# Mutational analysis of a nanobody against a DSP-PTPase phosphatase

The target was the DSP-PTPase phosphatase fused to NAD+ kinase domain-containing protein from Pseudomonadota.

Target sequence: MGDPIDIPNWYRLDDQLTTSGQPSGEQLAAIAALGVRDVINLALHDHPRALPDEAATVAALGMRYIHIPVVFDAPTTADFERFCAAMADRGTRPVHVHCIVNARVSAFLYRYRREVLGWDEAQARPALDAIWRPGGVWARFIGDTARAELPHQMMATPPQT

Starting nanobody, numbered sequentially along the chain: QVQLVESGGGLVQPGGSLRLSCAASGSDFDYSTFGWYRQAPGKQRELVAHINRVGQGNYADSVKGRFTISRDNAKNTVYLQMNSLKPEDTAVYYCNESRLSFSGGSDDGELTTVSWGQGTQVTVSS

Predicted structure:
Amino acid sequence: MGDPIDIPNWYRLDDQLTTSGQPSGEQLAAIAALGVRDVINLALHDHPRALPDEAATVAALGMRYIHIPVVFDAPTTADFERFCAAMADRGTRPVHVHCIVNARVSAFLYRYRREVLGWDEAQARPALDAIWRPGGVWARFIGDTARAELPHQMMATPPQT
Amino acid sequence: QVQLVESGGGLVQPGGSLRLSCAASGSDFDYSTFGWYRQAPGKQRELVAHINRVGQGNYADSVKGRFTISRDNAKNTVYLQMNSLKPEDTAVYYCNESRLSFSGGSDDGELTTVSWGQGTQVTVSS
């Protein structure tokens, strides 16, 4: 059984850690079929693309649901601390982490890998760059002061030719 | 004016192979994810393979192990290698370019379609 094809911005970090944008109920069933035991959602439940009653859907599929509502233009240290606690609490259970388009999640995992797991820039950066290049508050959130005054973008600025 | 041009379709016997190409114009190729979709007569368009910016491909179950998506950023081209073709693979195949964009305000980004190709016919006849 392979990874789902149609979940927005799906990105597998390893055998125990997958990420994406917002799954549907059917897509959550596919995630459960991969053996995922914990679902962490960083998006707001009132977002127009959020899945109604996601907690009930996740529970019905036999998975734990952890909701950490991260306001997109105001991520906080408290949000990050809750995320770190959820990641520690899973033990060896496979976890899926999602938001709306994987932008928040990729930034949270970059910071987690840098600050909690002690990874260097070269190890942590590729998974973030696969999704976007944070600017503004998100650049500050991940400690990227060079981009703190820049807008978000999908990737690094290409070379001029 | 972004253009996606598919090529490589045709008529092939069951068990045969085809390689589809999707040539993208423009300097934004590296920013984008790409998908191959197909539509058989009377059916809805379905995603069969997609590839992210860093070259990770994912596949529909119906084509897994038989199809391979790849990208060549130097040529601004996405490929779909289709092996072990079956009559049920008969369809028009479309290339799709999508990109995460941030439009105003405090909302999340959105994956939006930048462009669709016009399609290339693949026919697998016994």

All structures were computed, and every effect on binding is a prediction drawn from them rather than a measurement.

## 1. R53K and L100G

In simulations of the complex, the R53K/L100G variant was predicted to bind far less favorably than the parent sequence, here the starting nanobody. In CDR2, R53 had hydrogen-bonded to the backbone of target D129 and rested against M154 and M155, while L100 in CDR3 had touched target V101 and M154. The variant could not be placed reliably. Lysine offers fewer hydrogen-bond donors and glycine has no side chain, so either could have contributed.

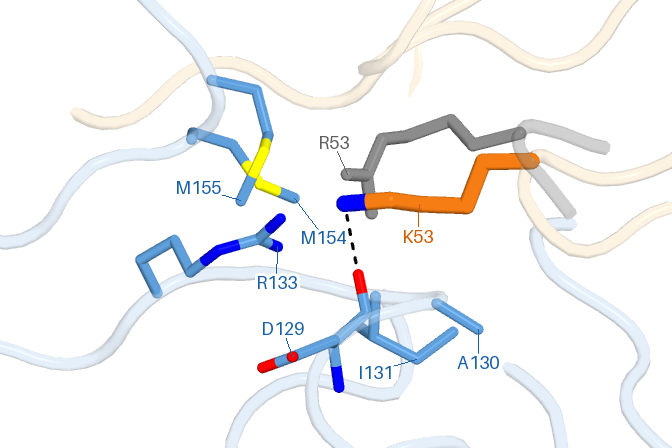
R53K near target D129, M154 and M155, with the old side chain gray, the new one orange and target residues blue. Only one of the repeated predictions is pictured each time, with dashes for its possible hydrogen bonds; the description keeps to bonds found in a majority of the models.

## 2. R53F and D108L

Judged against the parent sequence, the predicted hold of R53F/D108L was much looser. D108 in CDR3 had formed a salt bridge with target R104 and lain against target I100. No dependable model emerged, but neither hydrophobic replacement could have reproduced the polar bonds of the original side chain.

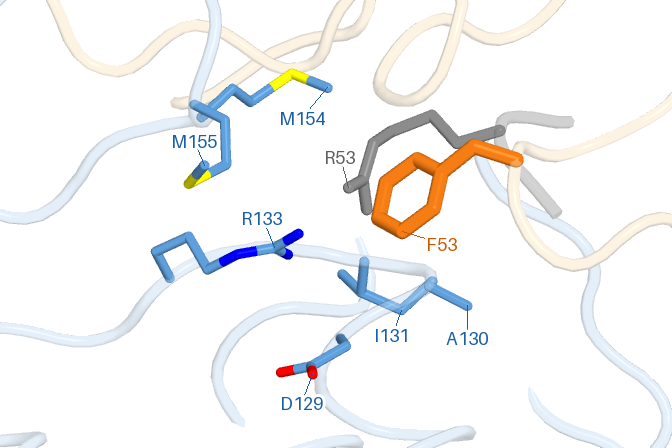
R53F near target D129, R133, M154 and M155.

## 3. R53K and F102W

The R53K/F102W mutant was classified by prediction as affinity-reducing. F102 in CDR3 had nestled among target F72, W132 and H152. The larger tryptophan may have crowded this aromatic cluster, although the binding mode was unresolved and the change at binder position 53 could also have been responsible.

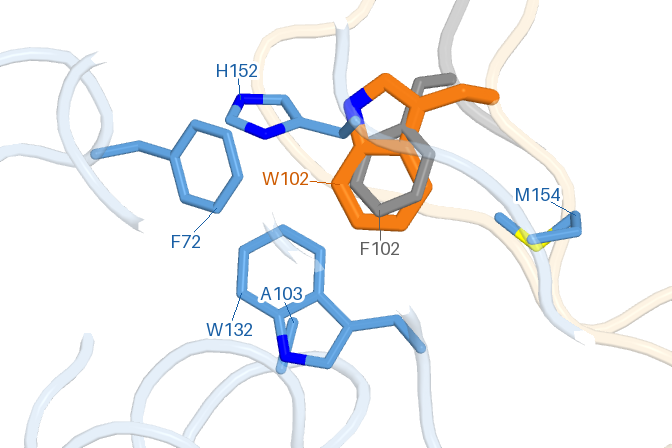
F102W among target F72, W132 and H152.

## 4. F102N and L111T

With F102N and L111T, predicted binding was greatly diminished. Both mutations put small polar residues at nonpolar CDR3 contacts: F102 in the target's aromatic cluster, and L111 against target P8 and N9. Lost hydrophobic packing was a plausible cause, though no trustworthy structure was obtained.

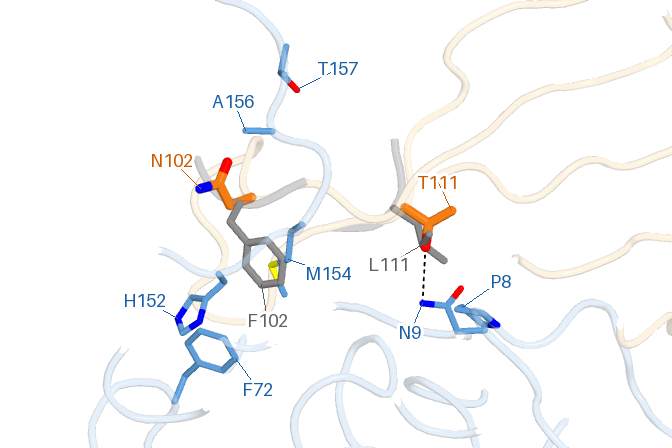
F102N and L111T with target P8, N9, F72 and H152.

## 5. G109S

The modelled G109S complex was far less tightly bound than that of the parent sequence. The backbone of G109 in CDR3 had hydrogen-bonded to target R49. Serine retains the same backbone groups, so the loop may have needed glycine's small size or conformational freedom; the variant's geometry was too uncertain to tell.

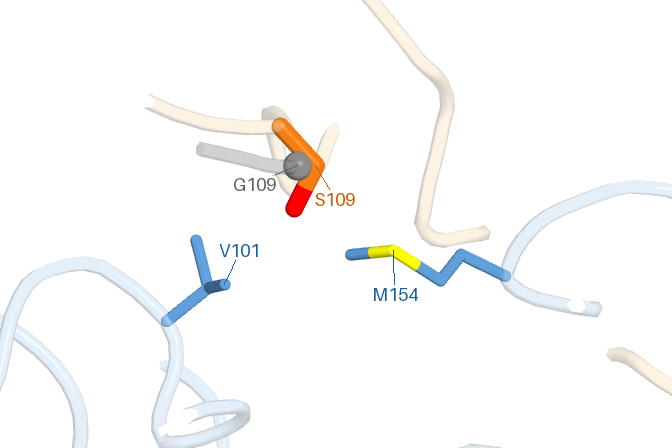
G109S with target V101 and M154.

## 6. R53F

In simulation, R53F alone was predicted to bind less favorably than the parent sequence. Its placement was uncertain, but a phenyl ring cannot donate arginine's hydrogen bond to the target D129 backbone. The loss was smaller than in round 2, suggesting that D108L had added a penalty there.

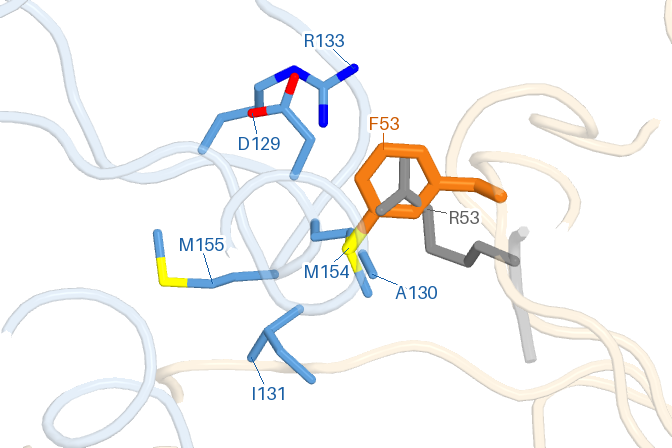
R53F beside target D129, M154 and M155.

## 7. S106L and D108L

The computed hold of S106L/D108L was looser than that of the parent sequence. S106 in CDR3 had made no persistent target contact, whereas D108 had paired with target R104. Removal of that salt bridge was the likelier explanation, although no reliable model was available to support it.

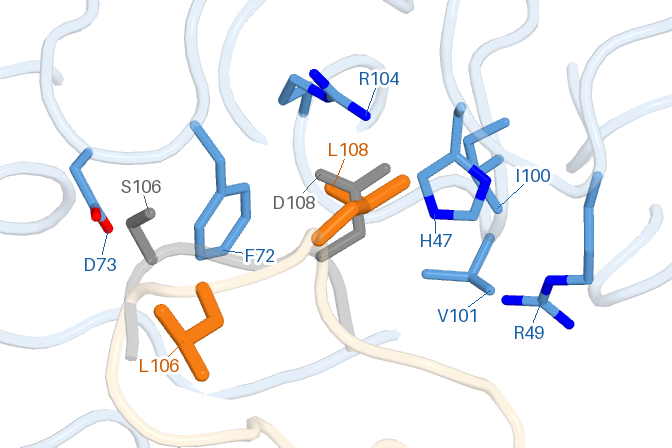
D108L and S106L near target F72, D73, I100 and R104.

## 8. L100M and L111I

Prediction classed the L100M/L111I mutant as affinity-enhancing. The longer, flexible methionine kept leucine's contacts with target V101 and M154 and also reached I131 and W132. I111 retained target P8 and N9 and added V101, while framework D61 gained a hydrogen bond to the target G2 backbone. Fuller hydrophobic packing probably helped, though neither mutation could be credited alone. This variant became the parent sequence.

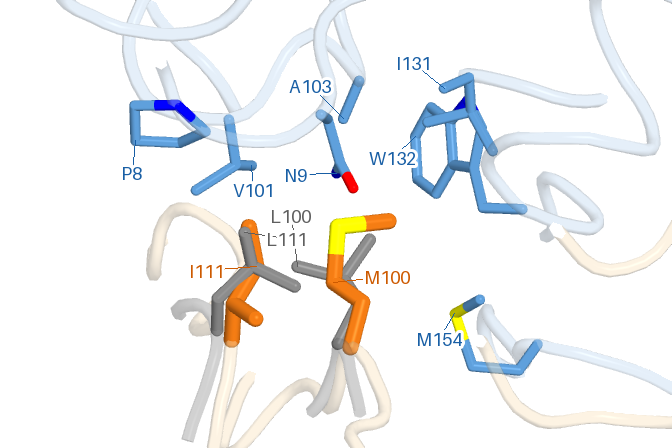
L100M and L111I against target P8, N9, V101, I131, W132 and M154.

## 9. I111H

Predicted binding was sharply diminished by I111H. Isoleucine had fitted against target P8, N9 and V101, and the histidine variant found no well-defined position. A flat, polar ring was presumably a poor substitute for an aliphatic side chain on this largely nonpolar patch.

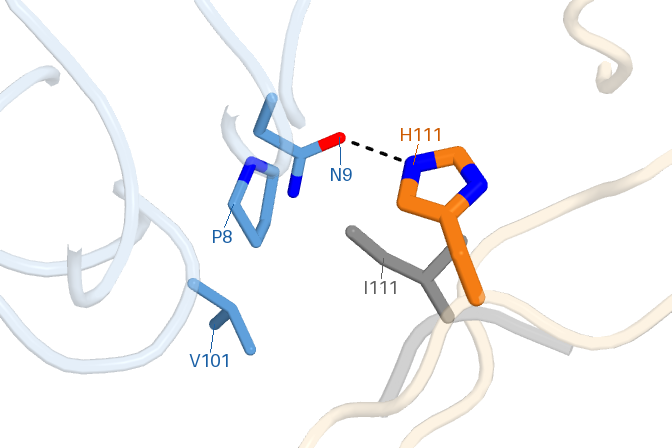
I111H beside target P8, N9 and V101.

## 10. F102G and I111L

The F102G/I111L complex was expected to be much less tightly bound than that of the parent sequence. Glycine removed the ring that had met target F72, W132 and H152, and the complex could not be modelled with confidence. Since the starting nanobody had accommodated L111, the missing ring was the stronger suspect.

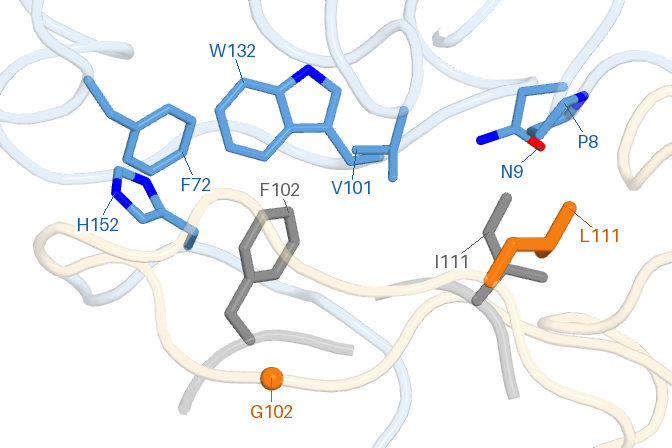
F102G and I111L with target P8, N9, F72, V101, W132 and H152.

## 11. G105Q and S106G

In simulations, G105Q/S106G was predicted to bind about as favorably as the parent sequence. Q105 in CDR3 only grazed target D73, as glycine had, while G106 replaced serine's faint contacts with target F72 and D73 by a backbone hydrogen bond to D73. Binder F102 also reached target M154, and binder D108 reached target H47. These additions brought no evident benefit, and the parent sequence was retained.

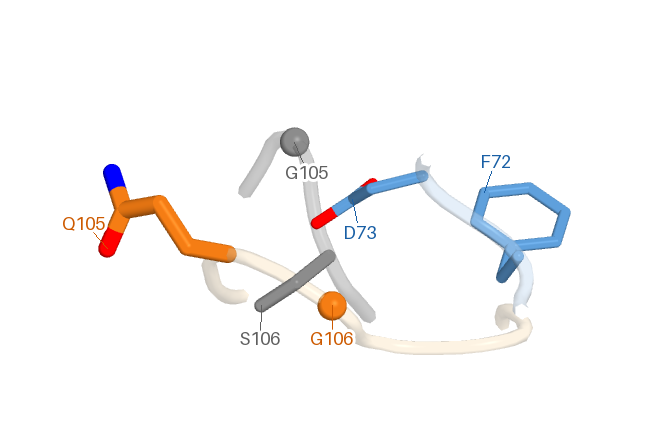
S106G and G105Q beside target F72 and D73.

## 12. S106I and E110Y

Against the parent sequence, the predicted hold of S106I/E110Y was looser. I106 made no lasting target contact. In CDR3, E110 had only brushed target R49 and V101, whereas tyrosine lay against R49. The contacts did not explain the decline, although losing a negative charge near that arginine may have mattered.

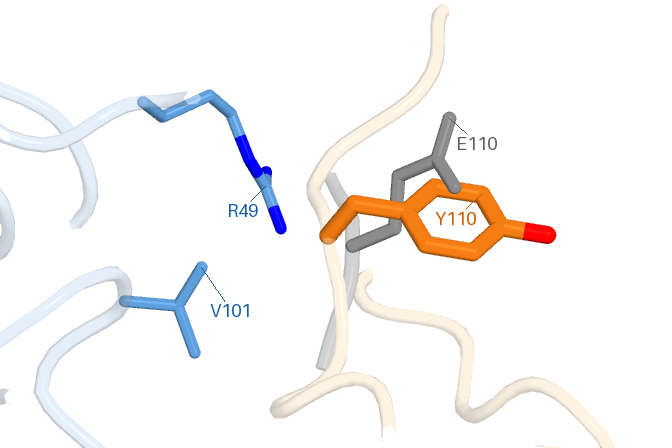
E110Y near target R49 and V101.

## 13. R53E and S106T

The R53E/S106T mutant fell in the affinity-reducing class of predictions. Glutamate formed a salt bridge with target R133 and still touched M155, but gave up arginine's hydrogen bonds to the D129 and M154 backbones. T106 had no stable contact. Binder D108 met target H47, while binder D107 settled against target F72, close to the like-charged D73. The new salt bridge apparently did not offset the lost bonds and this repulsion.

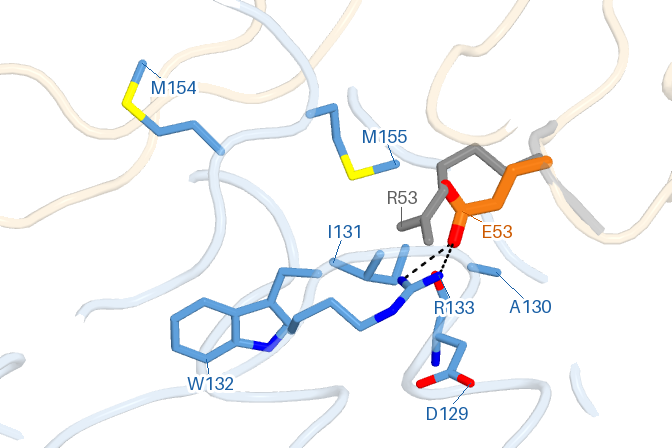
R53E among target D129, R133, M154 and M155.

## 14. D107S and I111L

Computed binding was diminished with D107S and I111L. S107 in CDR3 lay against target F72, which aspartate had scarcely reached, and binder R53 and D108 gained contacts with the target M155 backbone and H47, respectively. L111, however, kept only target N9, losing P8 and V101. Isoleucine's branching may have suited this patch better, although D107S confounded the comparison.

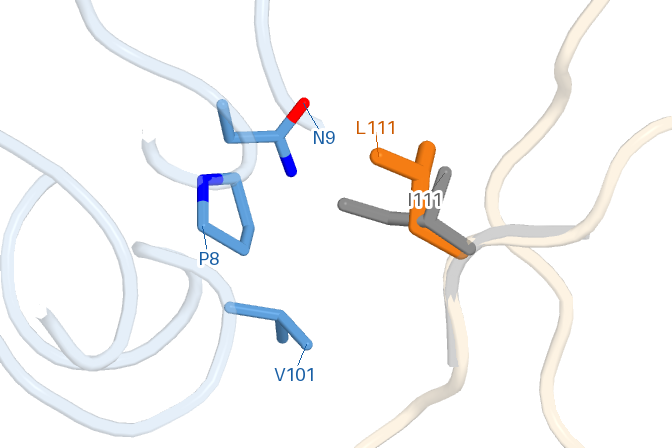
I111L beside target P8, N9 and V101.

## 15. H50G and N52W

The H50G/N52W complex was predicted to be far less tightly bound than that of the parent sequence. In CDR2, H50 had rested on target I5 and hydrogen-bonded to its backbone, while N52 had lightly touched target Y11 and A130. No convincing arrangement was found. Glycine removed the histidine's interactions, and tryptophan may have been too bulky.

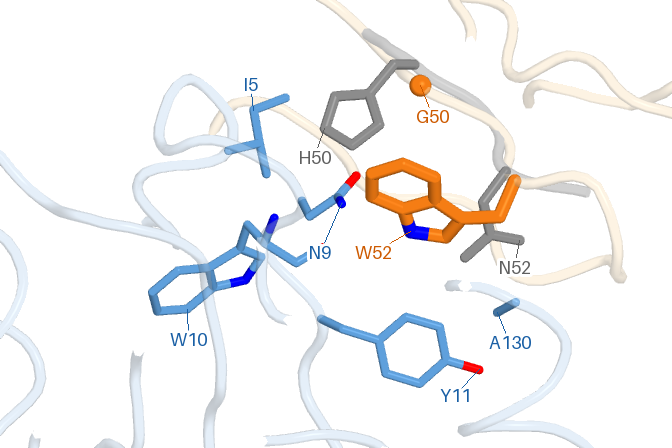
N52W and H50G near target I5, Y11 and A130.

## 16. Q56R

In simulations, Q56R was predicted to bind more favorably than the parent sequence. Glutamine at this CDR2 position had lain against target Y11 and hydrogen-bonded to the R12 backbone. Arginine preserved both interactions and added a hydrogen bond to Y11, probably through its greater reach and additional donors. Q56R was carried forward into the parent sequence.

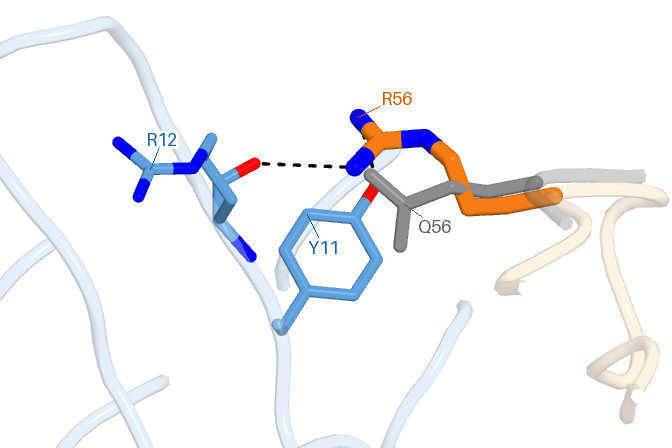
Q56R against target Y11 and R12.

## 17. M100L and S106D

Judged against the parent sequence, the modelled hold of M100L/S106D was firmer. The restored L100 kept target V101, relinquished I131, W132 and M154, and formed a backbone hydrogen bond to Q153. D106 only skimmed target F72 and D73, whereas serine had by then rested on D73. Binder R53 exchanged its bonds to the target D129 and M154 backbones for one to Q153, which binder F102 also contacted. This regrouping around target Q153 may have explained the gain, but neither mutation was isolated. Both entered the parent sequence.

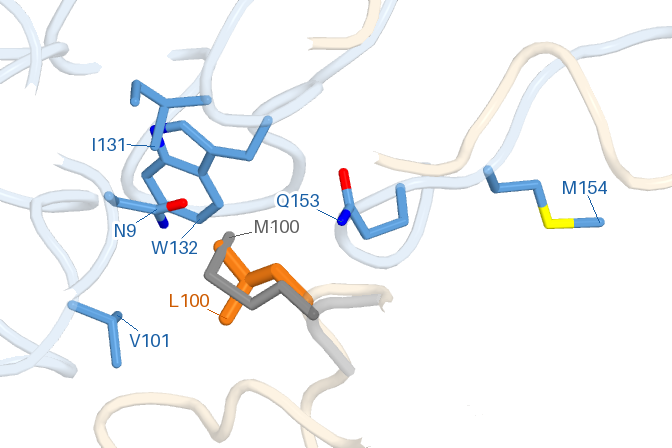
M100L near target V101, I131, W132, Q153 and M154.

## 18. D108Y

The D108Y mutant was classified by prediction as strongly affinity-reducing. Aspartate had formed a salt bridge with target R104, hydrogen-bonded to H47 and touched I100. Tyrosine lay against target H47, F72 and R104 but made neither polar bond. Binder R53, L100 and F102 all lost target Q153, although R53 regained the D129 backbone and L100 regained M154. As with the leucine variants, packing seemed unable to replace a small, charged side chain.

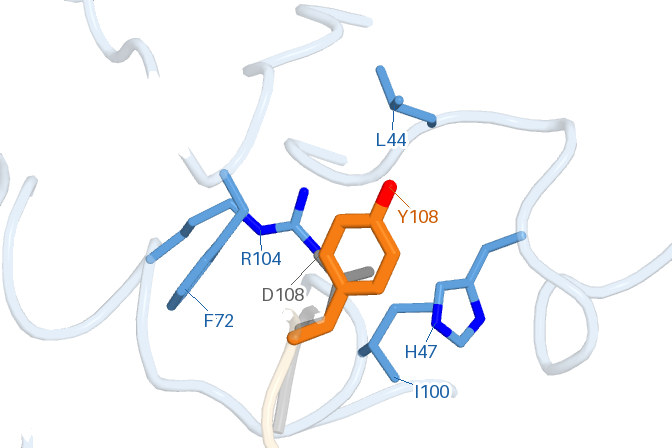
D108Y among target H47, F72, I100 and R104.

## The resulting design and the target's preferences

The best design came from round 17 and differed from the start by Q56R, S106D and L111I. It was predicted to bind far better than the starting nanobody, with a confidently modelled interface.

Final sequence: QVQLVESGGGLVQPGGSLRLSCAASGSDFDYSTFGWYRQAPGKQRELVAHINRVGRGNYADSVKGRFTISRDNAKNTVYLQMNSLKPEDTAVYYCNESRLSFSGGDDDGEITTVSWGQGTQVTVSS

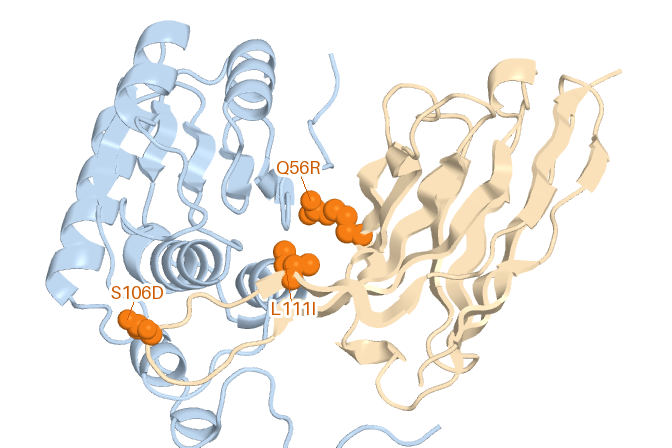
The final complex, with the target pale blue, the binder pale orange and side chains differing from the start as orange spheres.

In CDR3, the predictions favored phenylalanine at binder position 102 against target F72, W132 and H152, aspartate at 108 facing target R104 and H47, and glycine at 109. They also favored aliphatic side chains around target V101, with isoleucine at binder position 111 and leucine or methionine at 100. In CDR2, they favored arginine at 56 against target Y11 and R12, and arginine at 53, which hydrogen-bonded to target Q153 despite the nearby positive charge of R133. Binder H50 against target I5 also appeared worth keeping, although it was changed only as part of a pair.

The predictions argued against replacing binder R53, F102 or G109, putting hydrophobic residues at 108, or putting polar residues at 111. Binder positions 105 and 106 appeared more permissive. Added contacts alone did not ensure better predicted binding, particularly when they came at the expense of existing hydrogen bonds or the salt bridge to target R104.